# Mutational analysis of a minibinder against a euryarchaeal DUF3467 protein

## The starting design

The starting design was a 92-residue minibinder modelled against a DUF3467 domain-containing protein from unclassified Euryarchaeota. All structures were predicted, and each effect came from comparing computed assessments of the interface, with nothing measured.

Target sequence: MRRIYEFDAKDIVTDIDTTKYSNLAYIQVTPRDLYIDFLEMPGVKKDGRMVVSGVRVYMSHVAGQRLSEALGRTISEVLEKGKVEELKKR

Starting binder sequence: QDYFALVNLLSGEIIEFSTPPSPEEFNKALMKMLKSIIAYEVENPELFSKKIFKERRKQLKEFLNDEEKKIAKAYAKKYFGVDDEDEEEEEQ

Predicted starting complex, target first:
Amino acid sequence: MRRIYEFDAKDIVTDIDTTKYSNLAYIQVTPRDLYIDFLEMPGVKKDGRMVVSGVRVYMSHVAGQRLSEALGRTISEVLEKGKVEELKKR
Amino acid sequence: QDYFALVNLLSGEIIEFSTPPSPEEFNKALMKMLKSIIAYEVENPELFSKKIFKERRKQLKEFLNDEEKKIAKAYAKKYFGVDDEDEEEEEQ
């Protein structure tokens, strides 16, 4: 049985053409989904205003929850490896 | 039922809103976060990669007072070996 869509791994291209730094998030959780505005402060000064820019990401509640868990786990693994080196210095 | 929050990703501070904030309410929360974010980035450069720190110093320059600039320069030199000489020479 064939699914709607099928590719080989070699046919996949990841296209990320910009990288943005974020130190502030505005989170909106609705009954069905969520938005995360990844913002960068301070913004750019322009005509007496501060222009705060960012990226809004839209996802389901489940996706947000799984992302939260995955980030926590992944960062902890990296810190644990660095922790072994840090403990040797103490 | 709905949840609205502004989260300082550096400190973990959260400002919650019971309803969607008005533009005035939102901007007041942003101003509170601004001061905390600037202080945190200037005083904790070890939390960032060297690449991120250099980019952030360029953007922060216009928002720092003279004392904050001295603090940032000292931390940059201590943790990354970064010197402000290149930045000042380019102004000439």

The binder's first strand paired with the target through backbone hydrogen bonds, from binder Tyr3, Ala5, Val7 and Leu9 to target Val29, Ile27, Ala25 and Asn23, respectively. Its first helix lay over target Asn23, Leu24 and Met41, while its second ran from target Tyr21 past Glu40 and Pro42 to Lys45 and Met50. Each mutant was made from, and compared with, the best design so far, called the incumbent.

## V7F and L9V

The V7F/L9V mutant scored below the starting design, which remained the incumbent. Both binder positions kept their backbone hydrogen bonds, and Phe7 added packing against target Ala25 and Ile27. However, Leu9 had spanned target Ser22 to Ala25, whereas the shorter valine reached only Asn23. That loss may have outweighed the new aromatic contact.

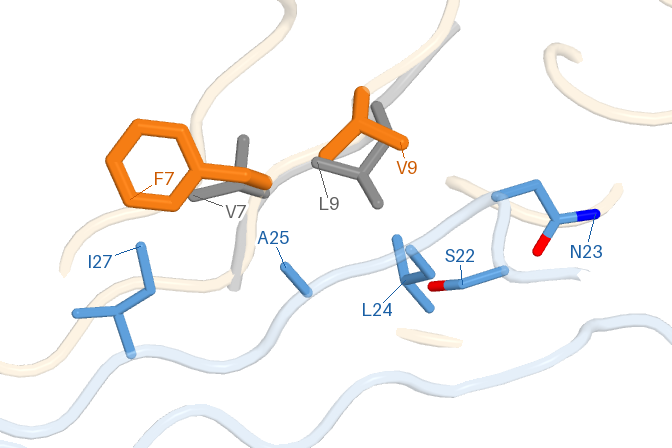
V7F and L9V beside target Ser22 to Ala25 and Ile27, with old side chains gray, new ones orange and target residues blue. Dashes in these pictures mark polar contacts in a single prediction; the text goes by what most predictions agree on, which may be fewer bonds.

## F4N, A5L and L60I

Together, F4N, A5L and L60I outperformed the starting design in silico and were carried forward. On the binder's first strand, Asn4 gave up phenylalanine's packing on target Gln28 but hydrogen-bonded to target Tyr26 while still lying against it. Binder Leu5 retained the backbone bond to target Ile27, and binder Ile60 stayed on target Pro42. Elsewhere, binder Gln59 gained a bond to the target's Gly43 backbone, and binder Tyr3 stopped packing on target Val29. No single mutation could be credited.

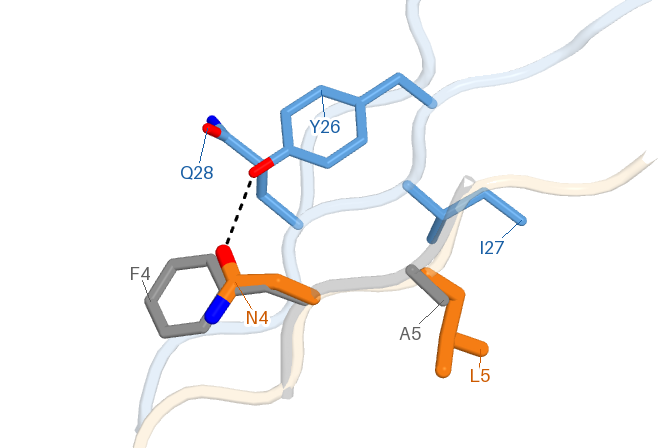
F4N and A5L beside target Tyr26, Ile27 and Gln28.

## Y40K and F63N

The Y40K/F63N mutant underperformed the incumbent in silico. Binder position 40 made no stable target contact with either side chain. In the second helix, Phe63 had covered target Pro42, Lys45 and Met50, and asparagine offered only a hydrogen bond to the target's Gly43 backbone. Binder Gln59 also lost its bonds to the target backbone, and binder Leu34 left target Met50. Uncovering this largely nonpolar patch was the likelier cause.

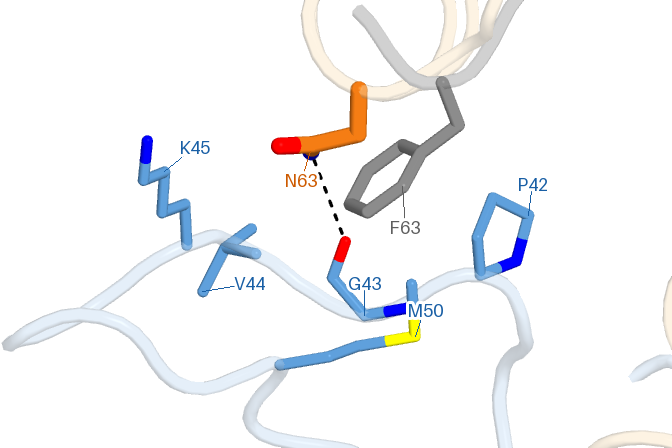
F63N beside target Pro42 to Lys45 and Met50.

## I37N and F63N

Combining I37N with F63N gave a mutant that scored far below the incumbent. Its placement on the target was uncertain, so no new contacts could be assigned. Binder Ile37 had rested on target Asn23, Leu24 and Met41, and making both it and Phe63 small and polar plausibly removed a hydrophobic anchor from each helix.

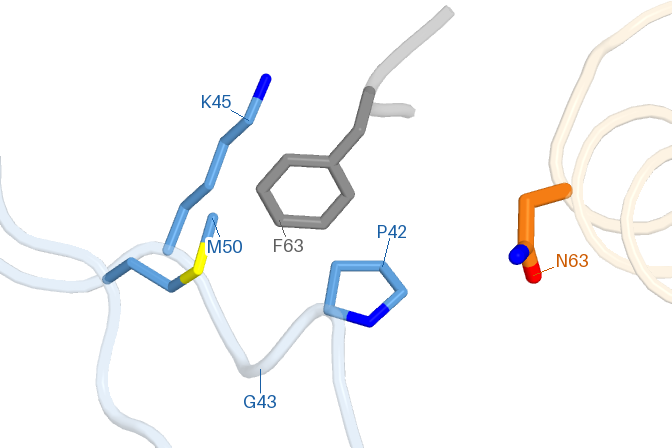
F63N, with the mutant laid onto the earlier design's pose, beside target Pro42, Gly43, Lys45 and Met50.

## D2S and L5K

D2S with L5K scored level with the incumbent and was not adopted. Binder residue 2 only grazed the target near Val29 and Thr30, as either aspartate or serine. Binder Lys5 kept the hydrogen bond to target Ile27, consistent with a position that contributed through its backbone.

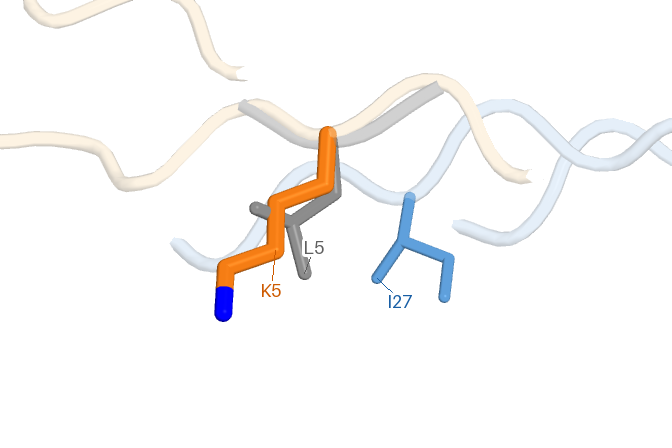
L5K opposite target Ile27.

## D2T and Q59K

The D2T/Q59K mutant scored above the incumbent and replaced it. Near the binder's N-terminus, Thr2 packed on target Gln28. In the second helix, Lys59 exchanged glutamine's bonds to the target's Pro42 and Gly43 backbone for packing and a salt bridge with target Glu40. Charge complementarity may have helped, although the mutations were not separated. The gain came despite the loss of hydrogen bonds from binder Asn4 and Glu41 to target Tyr26 and Tyr21, respectively.

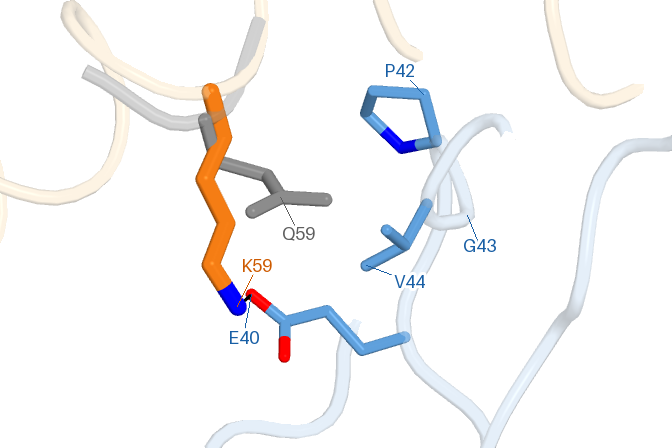
Q59K beside target Glu40, Pro42, Gly43 and Val44.

## Q1G and F63N

Q1G paired with F63N underperformed in silico. The binder's first residue remained at the fringe of the interface, whereas Asn63 merely brushed target Pro42 and left target Lys45 and Met50 without the phenyl ring. Both tyrosine hydrogen bonds lost in the previous step returned, apparently without making up for the missing packing.

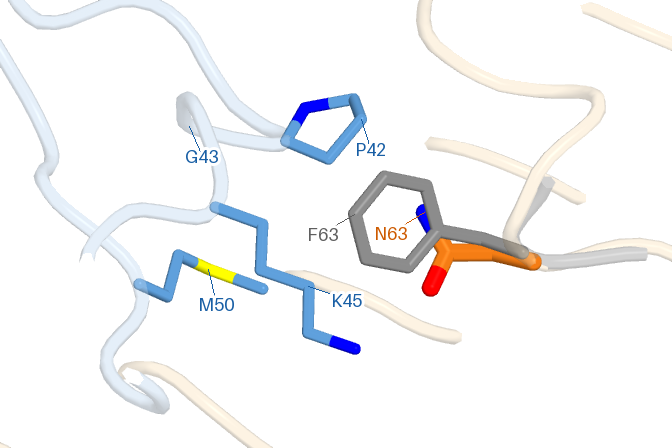
F63N beside target Pro42, Gly43, Lys45 and Met50.

## L6M and L34A

With L6M and L34A, the mutant outperformed the incumbent in silico, and both mutations were retained. Binder Met6 kept its strand contact with target Leu24 but lost Tyr26. In the first helix, Leu34 had packed on target Met41, Pro42 and Met50, while alanine hardly reached Met41. These losses did not explain the gain. However, binder Ile38 now packed on target Pro42 and binder Glu62 formed a salt bridge with target Lys45, suggesting that the helices had settled into a better fit.

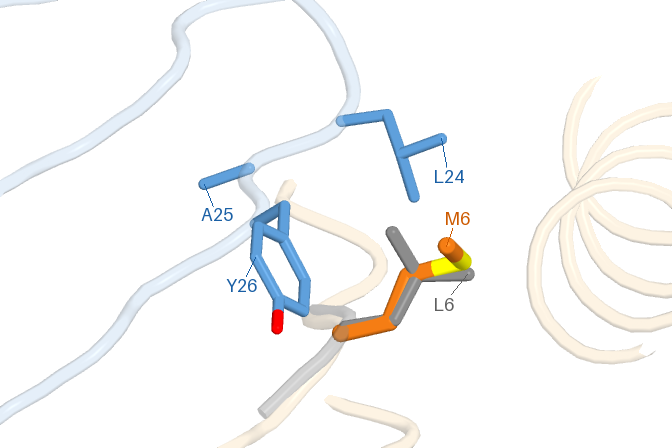
L6M beside target Leu24, Ala25 and Tyr26.

## N4L and L9D

The N4L/L9D mutant scored below the incumbent. Binder Asn4, which by then lay on target Tyr26 and hydrogen-bonded to Gln28, gave way to a leucine that only packed on Gln28. Binder Asp9 gained a bond to the target's Leu24 backbone but no longer covered Ser22 or Ala25. Binder Thr2 and Pro21 also lost their packing. As with valine, reduced coverage at position 9 was a plausible cost, here compounded by the need to desolvate a charge.

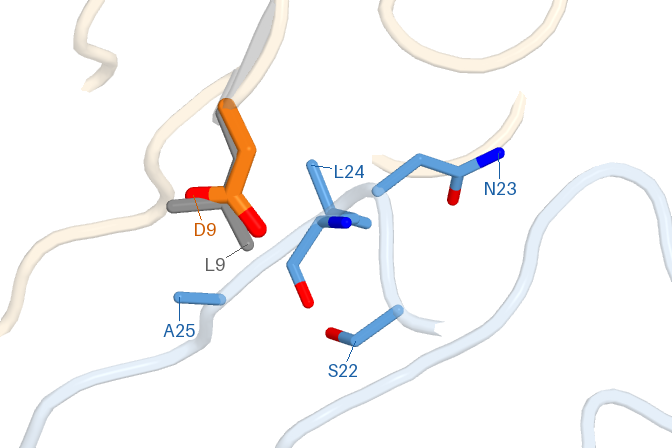
L9D beside target Ser22, Asn23, Leu24 and Ala25.

## A34I and F63K

A34I and F63K together fell far below the incumbent. Binder Ile34 reached target Met41 and Met50, but binder Lys63 made no lasting target contact. Binder Ile60 also left target Pro42, and the salt bridge from binder Glu62 to target Lys45 disappeared. A positive charge was probably ill suited to a nonpolar patch bordered by another lysine.

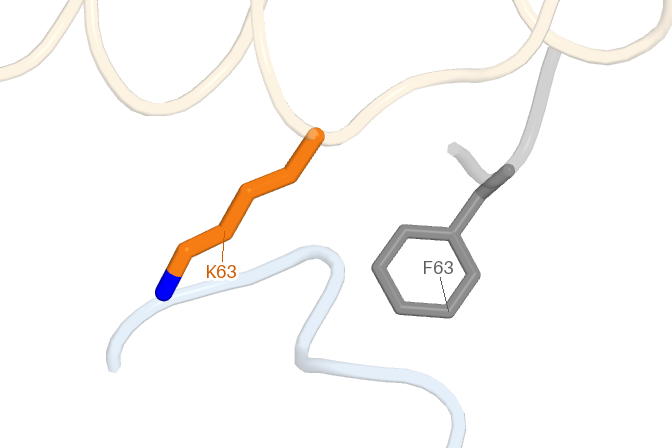
F63K, with the old binder laid onto the new pose and no target residue close enough to be drawn.

## E41I and F48I

The mutant carrying E41I and F48I underperformed in silico. Isoleucine in the binder's first helix could not reproduce Glu41's hydrogen bond to target Asn23, and in the following loop Ile48 scarcely met target Tyr21, on which phenylalanine had packed. Binder Arg56 also lost its bond to the target's Met41 backbone, and the contacts with target Lys45 lapsed. Either mutation could have been responsible.

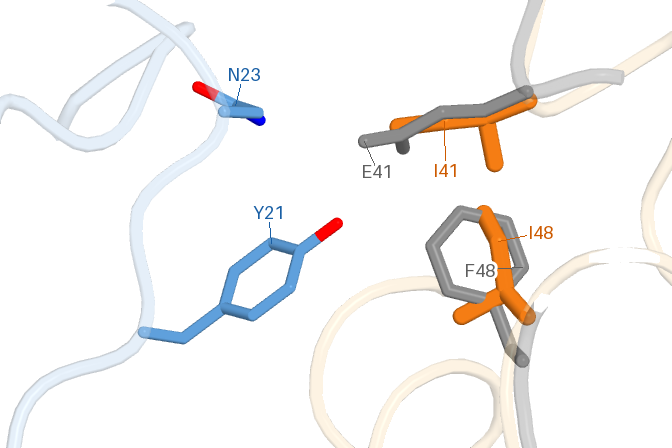
E41I and F48I beside target Tyr21 and Asn23.

## M6E and E41Y

M6E with E41Y scored far below the incumbent. Binder Tyr41 hydrogen-bonded to target Tyr21 and Asn23 and packed on Tyr21, so its own contacts did not account for the drop. Binder Glu6 still lay against target Leu24, and burying a carboxylate there may have been costly. Binder Ile38, Arg56 and Phe63 also lost contacts with target Pro42, Met41 and Lys45, respectively.

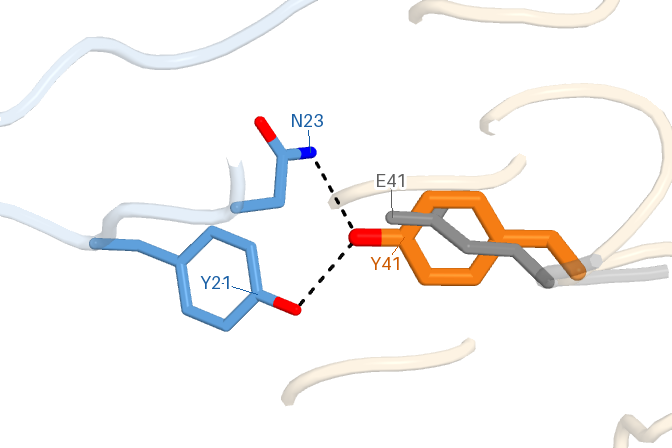
E41Y beside target Tyr21 and Asn23.

## R56Y and F63Y

Introducing R56Y and F63Y left the mutant below the incumbent. Binder Tyr56 kept arginine's contacts with target Tyr21 and the Met41 backbone and added Asn23 and Pro42, but forfeited the salt bridge to Glu40. Binder Tyr63 packed only on target Pro42, and binder Glu62 lost its salt bridge to target Lys45. Aromatic character alone seemed insufficient to preserve this helix's interactions.

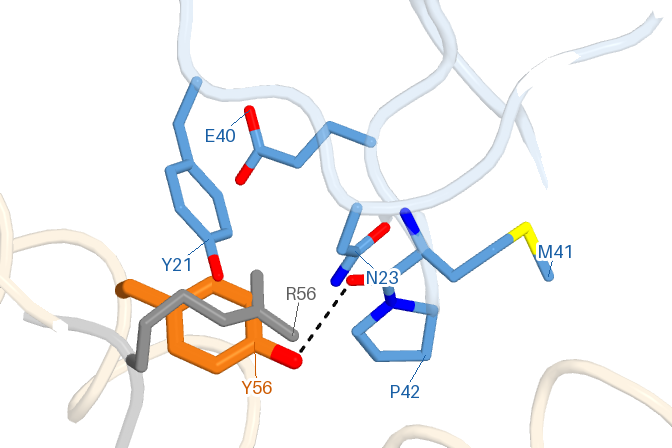
R56Y beside target Tyr21, Asn23, Glu40, Met41 and Pro42.

## L30R and A34V

The L30R/A34V mutant underperformed in silico. Both first-helix positions actually gained contacts: binder Arg30 touched target Leu24 as well as Met41, and binder Val34 packed on target Met41 and Pro42. A charge against hydrophobic side chains, or renewed bulk at position 34, may have offset these gains.

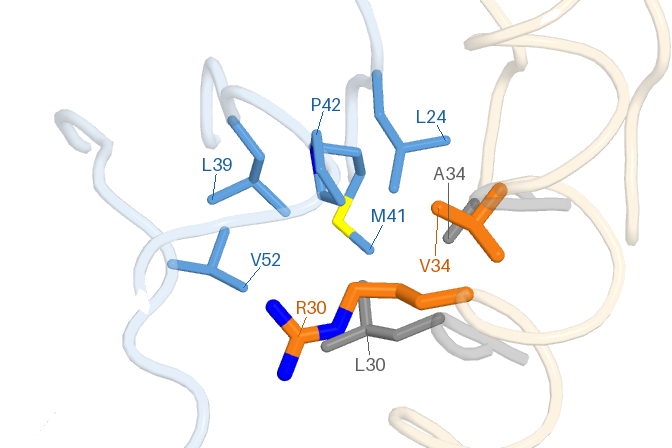
L30R and A34V beside target Leu24, Leu39, Met41, Pro42 and Val52.

## T2D and N4F

Reverting T2D and N4F made no appreciable difference in silico, and the incumbent stood. Binder Asp2 withdrew from target Gln28, while binder Phe4 packed on target Tyr26 and Gln28 in place of asparagine's mixed packing and hydrogen bonding. The two arrangements appeared interchangeable, hinting that the earlier gains owed more to the accompanying mutations.

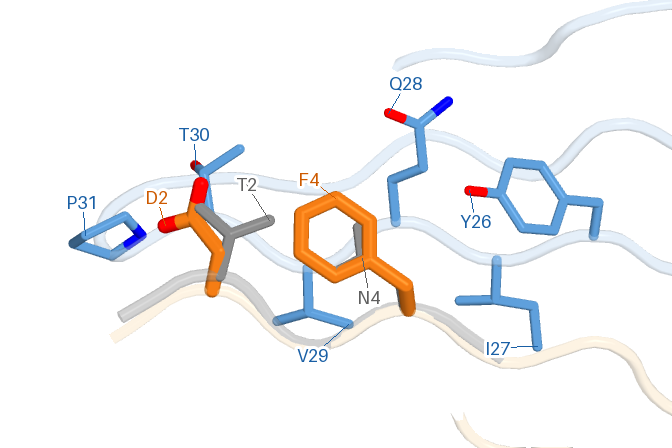
N4F and T2D beside target Tyr26 to Pro31.

## I37Q and F63W

I37Q combined with F63W scored far below the incumbent. Binder Trp63 preserved phenylalanine's packing and added contact with target Gly43, though binder Glu62 lost its salt bridge. Binder Gln37 hydrogen-bonded to target Asn23 but abandoned Leu24 and Met41. Both polar replacements of Ile37 thus accompanied large declines, suggesting a need for hydrophobic packing, although each came with a change at position 63.

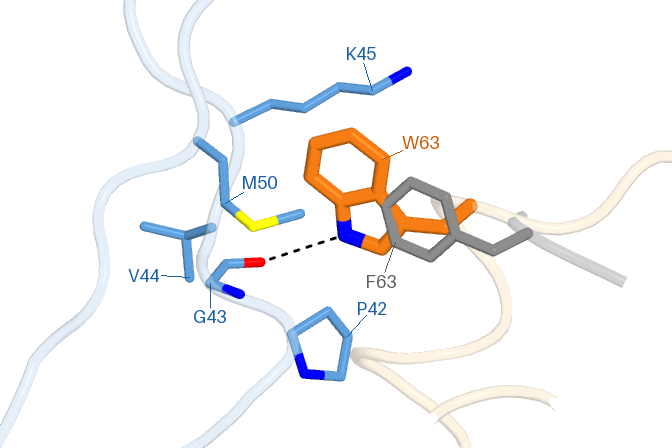
F63W beside target Pro42 to Lys45 and Met50.

## Q1M and E62D

The Q1M/E62D mutant scored on a par with the incumbent and was set aside. Binder Met1 stayed peripheral, near target Val29 to Pro31. The shorter Asp62 lost the salt bridge to target Lys45, while binder Ala34 gained packing on target Met41. That salt bridge therefore appeared dispensable.

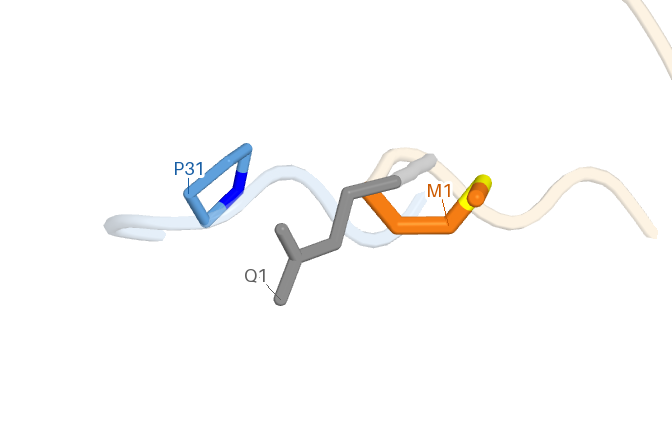
Q1M beside target Pro31.

## N4L, F17D and R56L

The triple mutant N4L/F17D/R56L underperformed by a wide margin in silico. Binder Leu4 packed on target Tyr26 and Gln28, but Asp17 in the binder's second strand lost the aromatic contact with Tyr26, and binder Pro21 left that ring too. Binder Leu56 still touched target Tyr21 but could supply neither the salt bridge to Glu40 nor the bond to the Met41 backbone. Weakening two separate regions probably drove the decline.

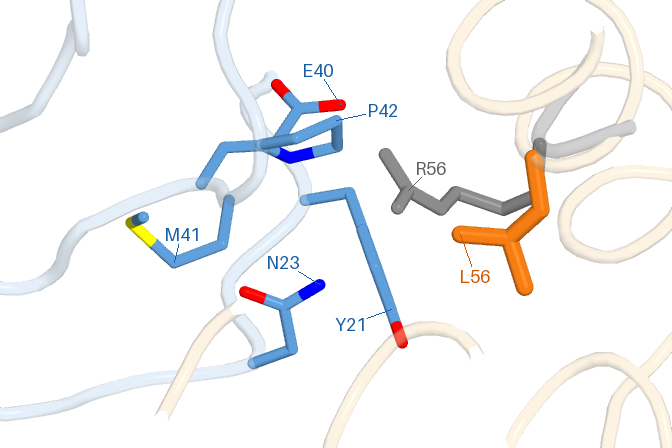
R56L beside target Tyr21, Asn23, Glu40, Met41 and Pro42.

## The final design

The best design was the L6M/L34A mutant, which also carried D2T, F4N, A5L, Q59K and L60I. It scored far above the starting design, and its interface was predicted with confidence.

Final binder sequence: QTYNLMVNLLSGEIIEFSTPPSPEEFNKALMKMAKSIIAYEVENPELFSKKIFKERRKKIKEFLNDEEKKIAKAYAKKYFGVDDEDEEEEEQ

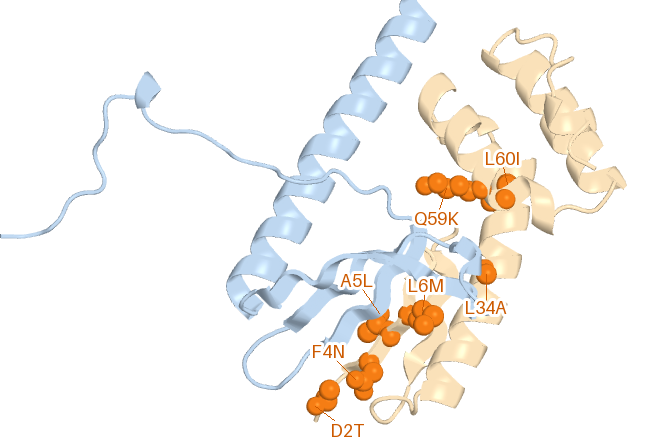
The final complex, with the target pale blue, the binder pale orange and side chains that differ from the start as orange spheres.

## What the target wants from a binder

Because mutations were always combined, preferences at single positions remained inferences. The predictions favored a binder strand paired with target Asn23 to Val29, with leucine at binder position 9 and a nonpolar side chain at 6. They also favored hydrophobic cover from binder Leu30 and Ile37 over target Leu24 and Met41, from binder Phe17 on target Tyr26, and from binder Phe48 on target Tyr21. Binder Phe63, over target Pro42, Lys45 and Met50, was the best-supported anchor, since every mutant replacing it scored lower.

Among polar contacts, the predictions favored binder Arg56 and Lys59 facing target Glu40, and binder Glu41 bonded to target Asn23. Alanine at binder position 34 accompanied the best fit, while positions 1, 2, 4, 5 and 62 tolerated some variation. The changes to avoid were charged or polar side chains at binder positions 6, 9, 17, 30, 37 and 63, and removal of the arginine at 56. Added contacts repeatedly failed to rescue mutants with such changes.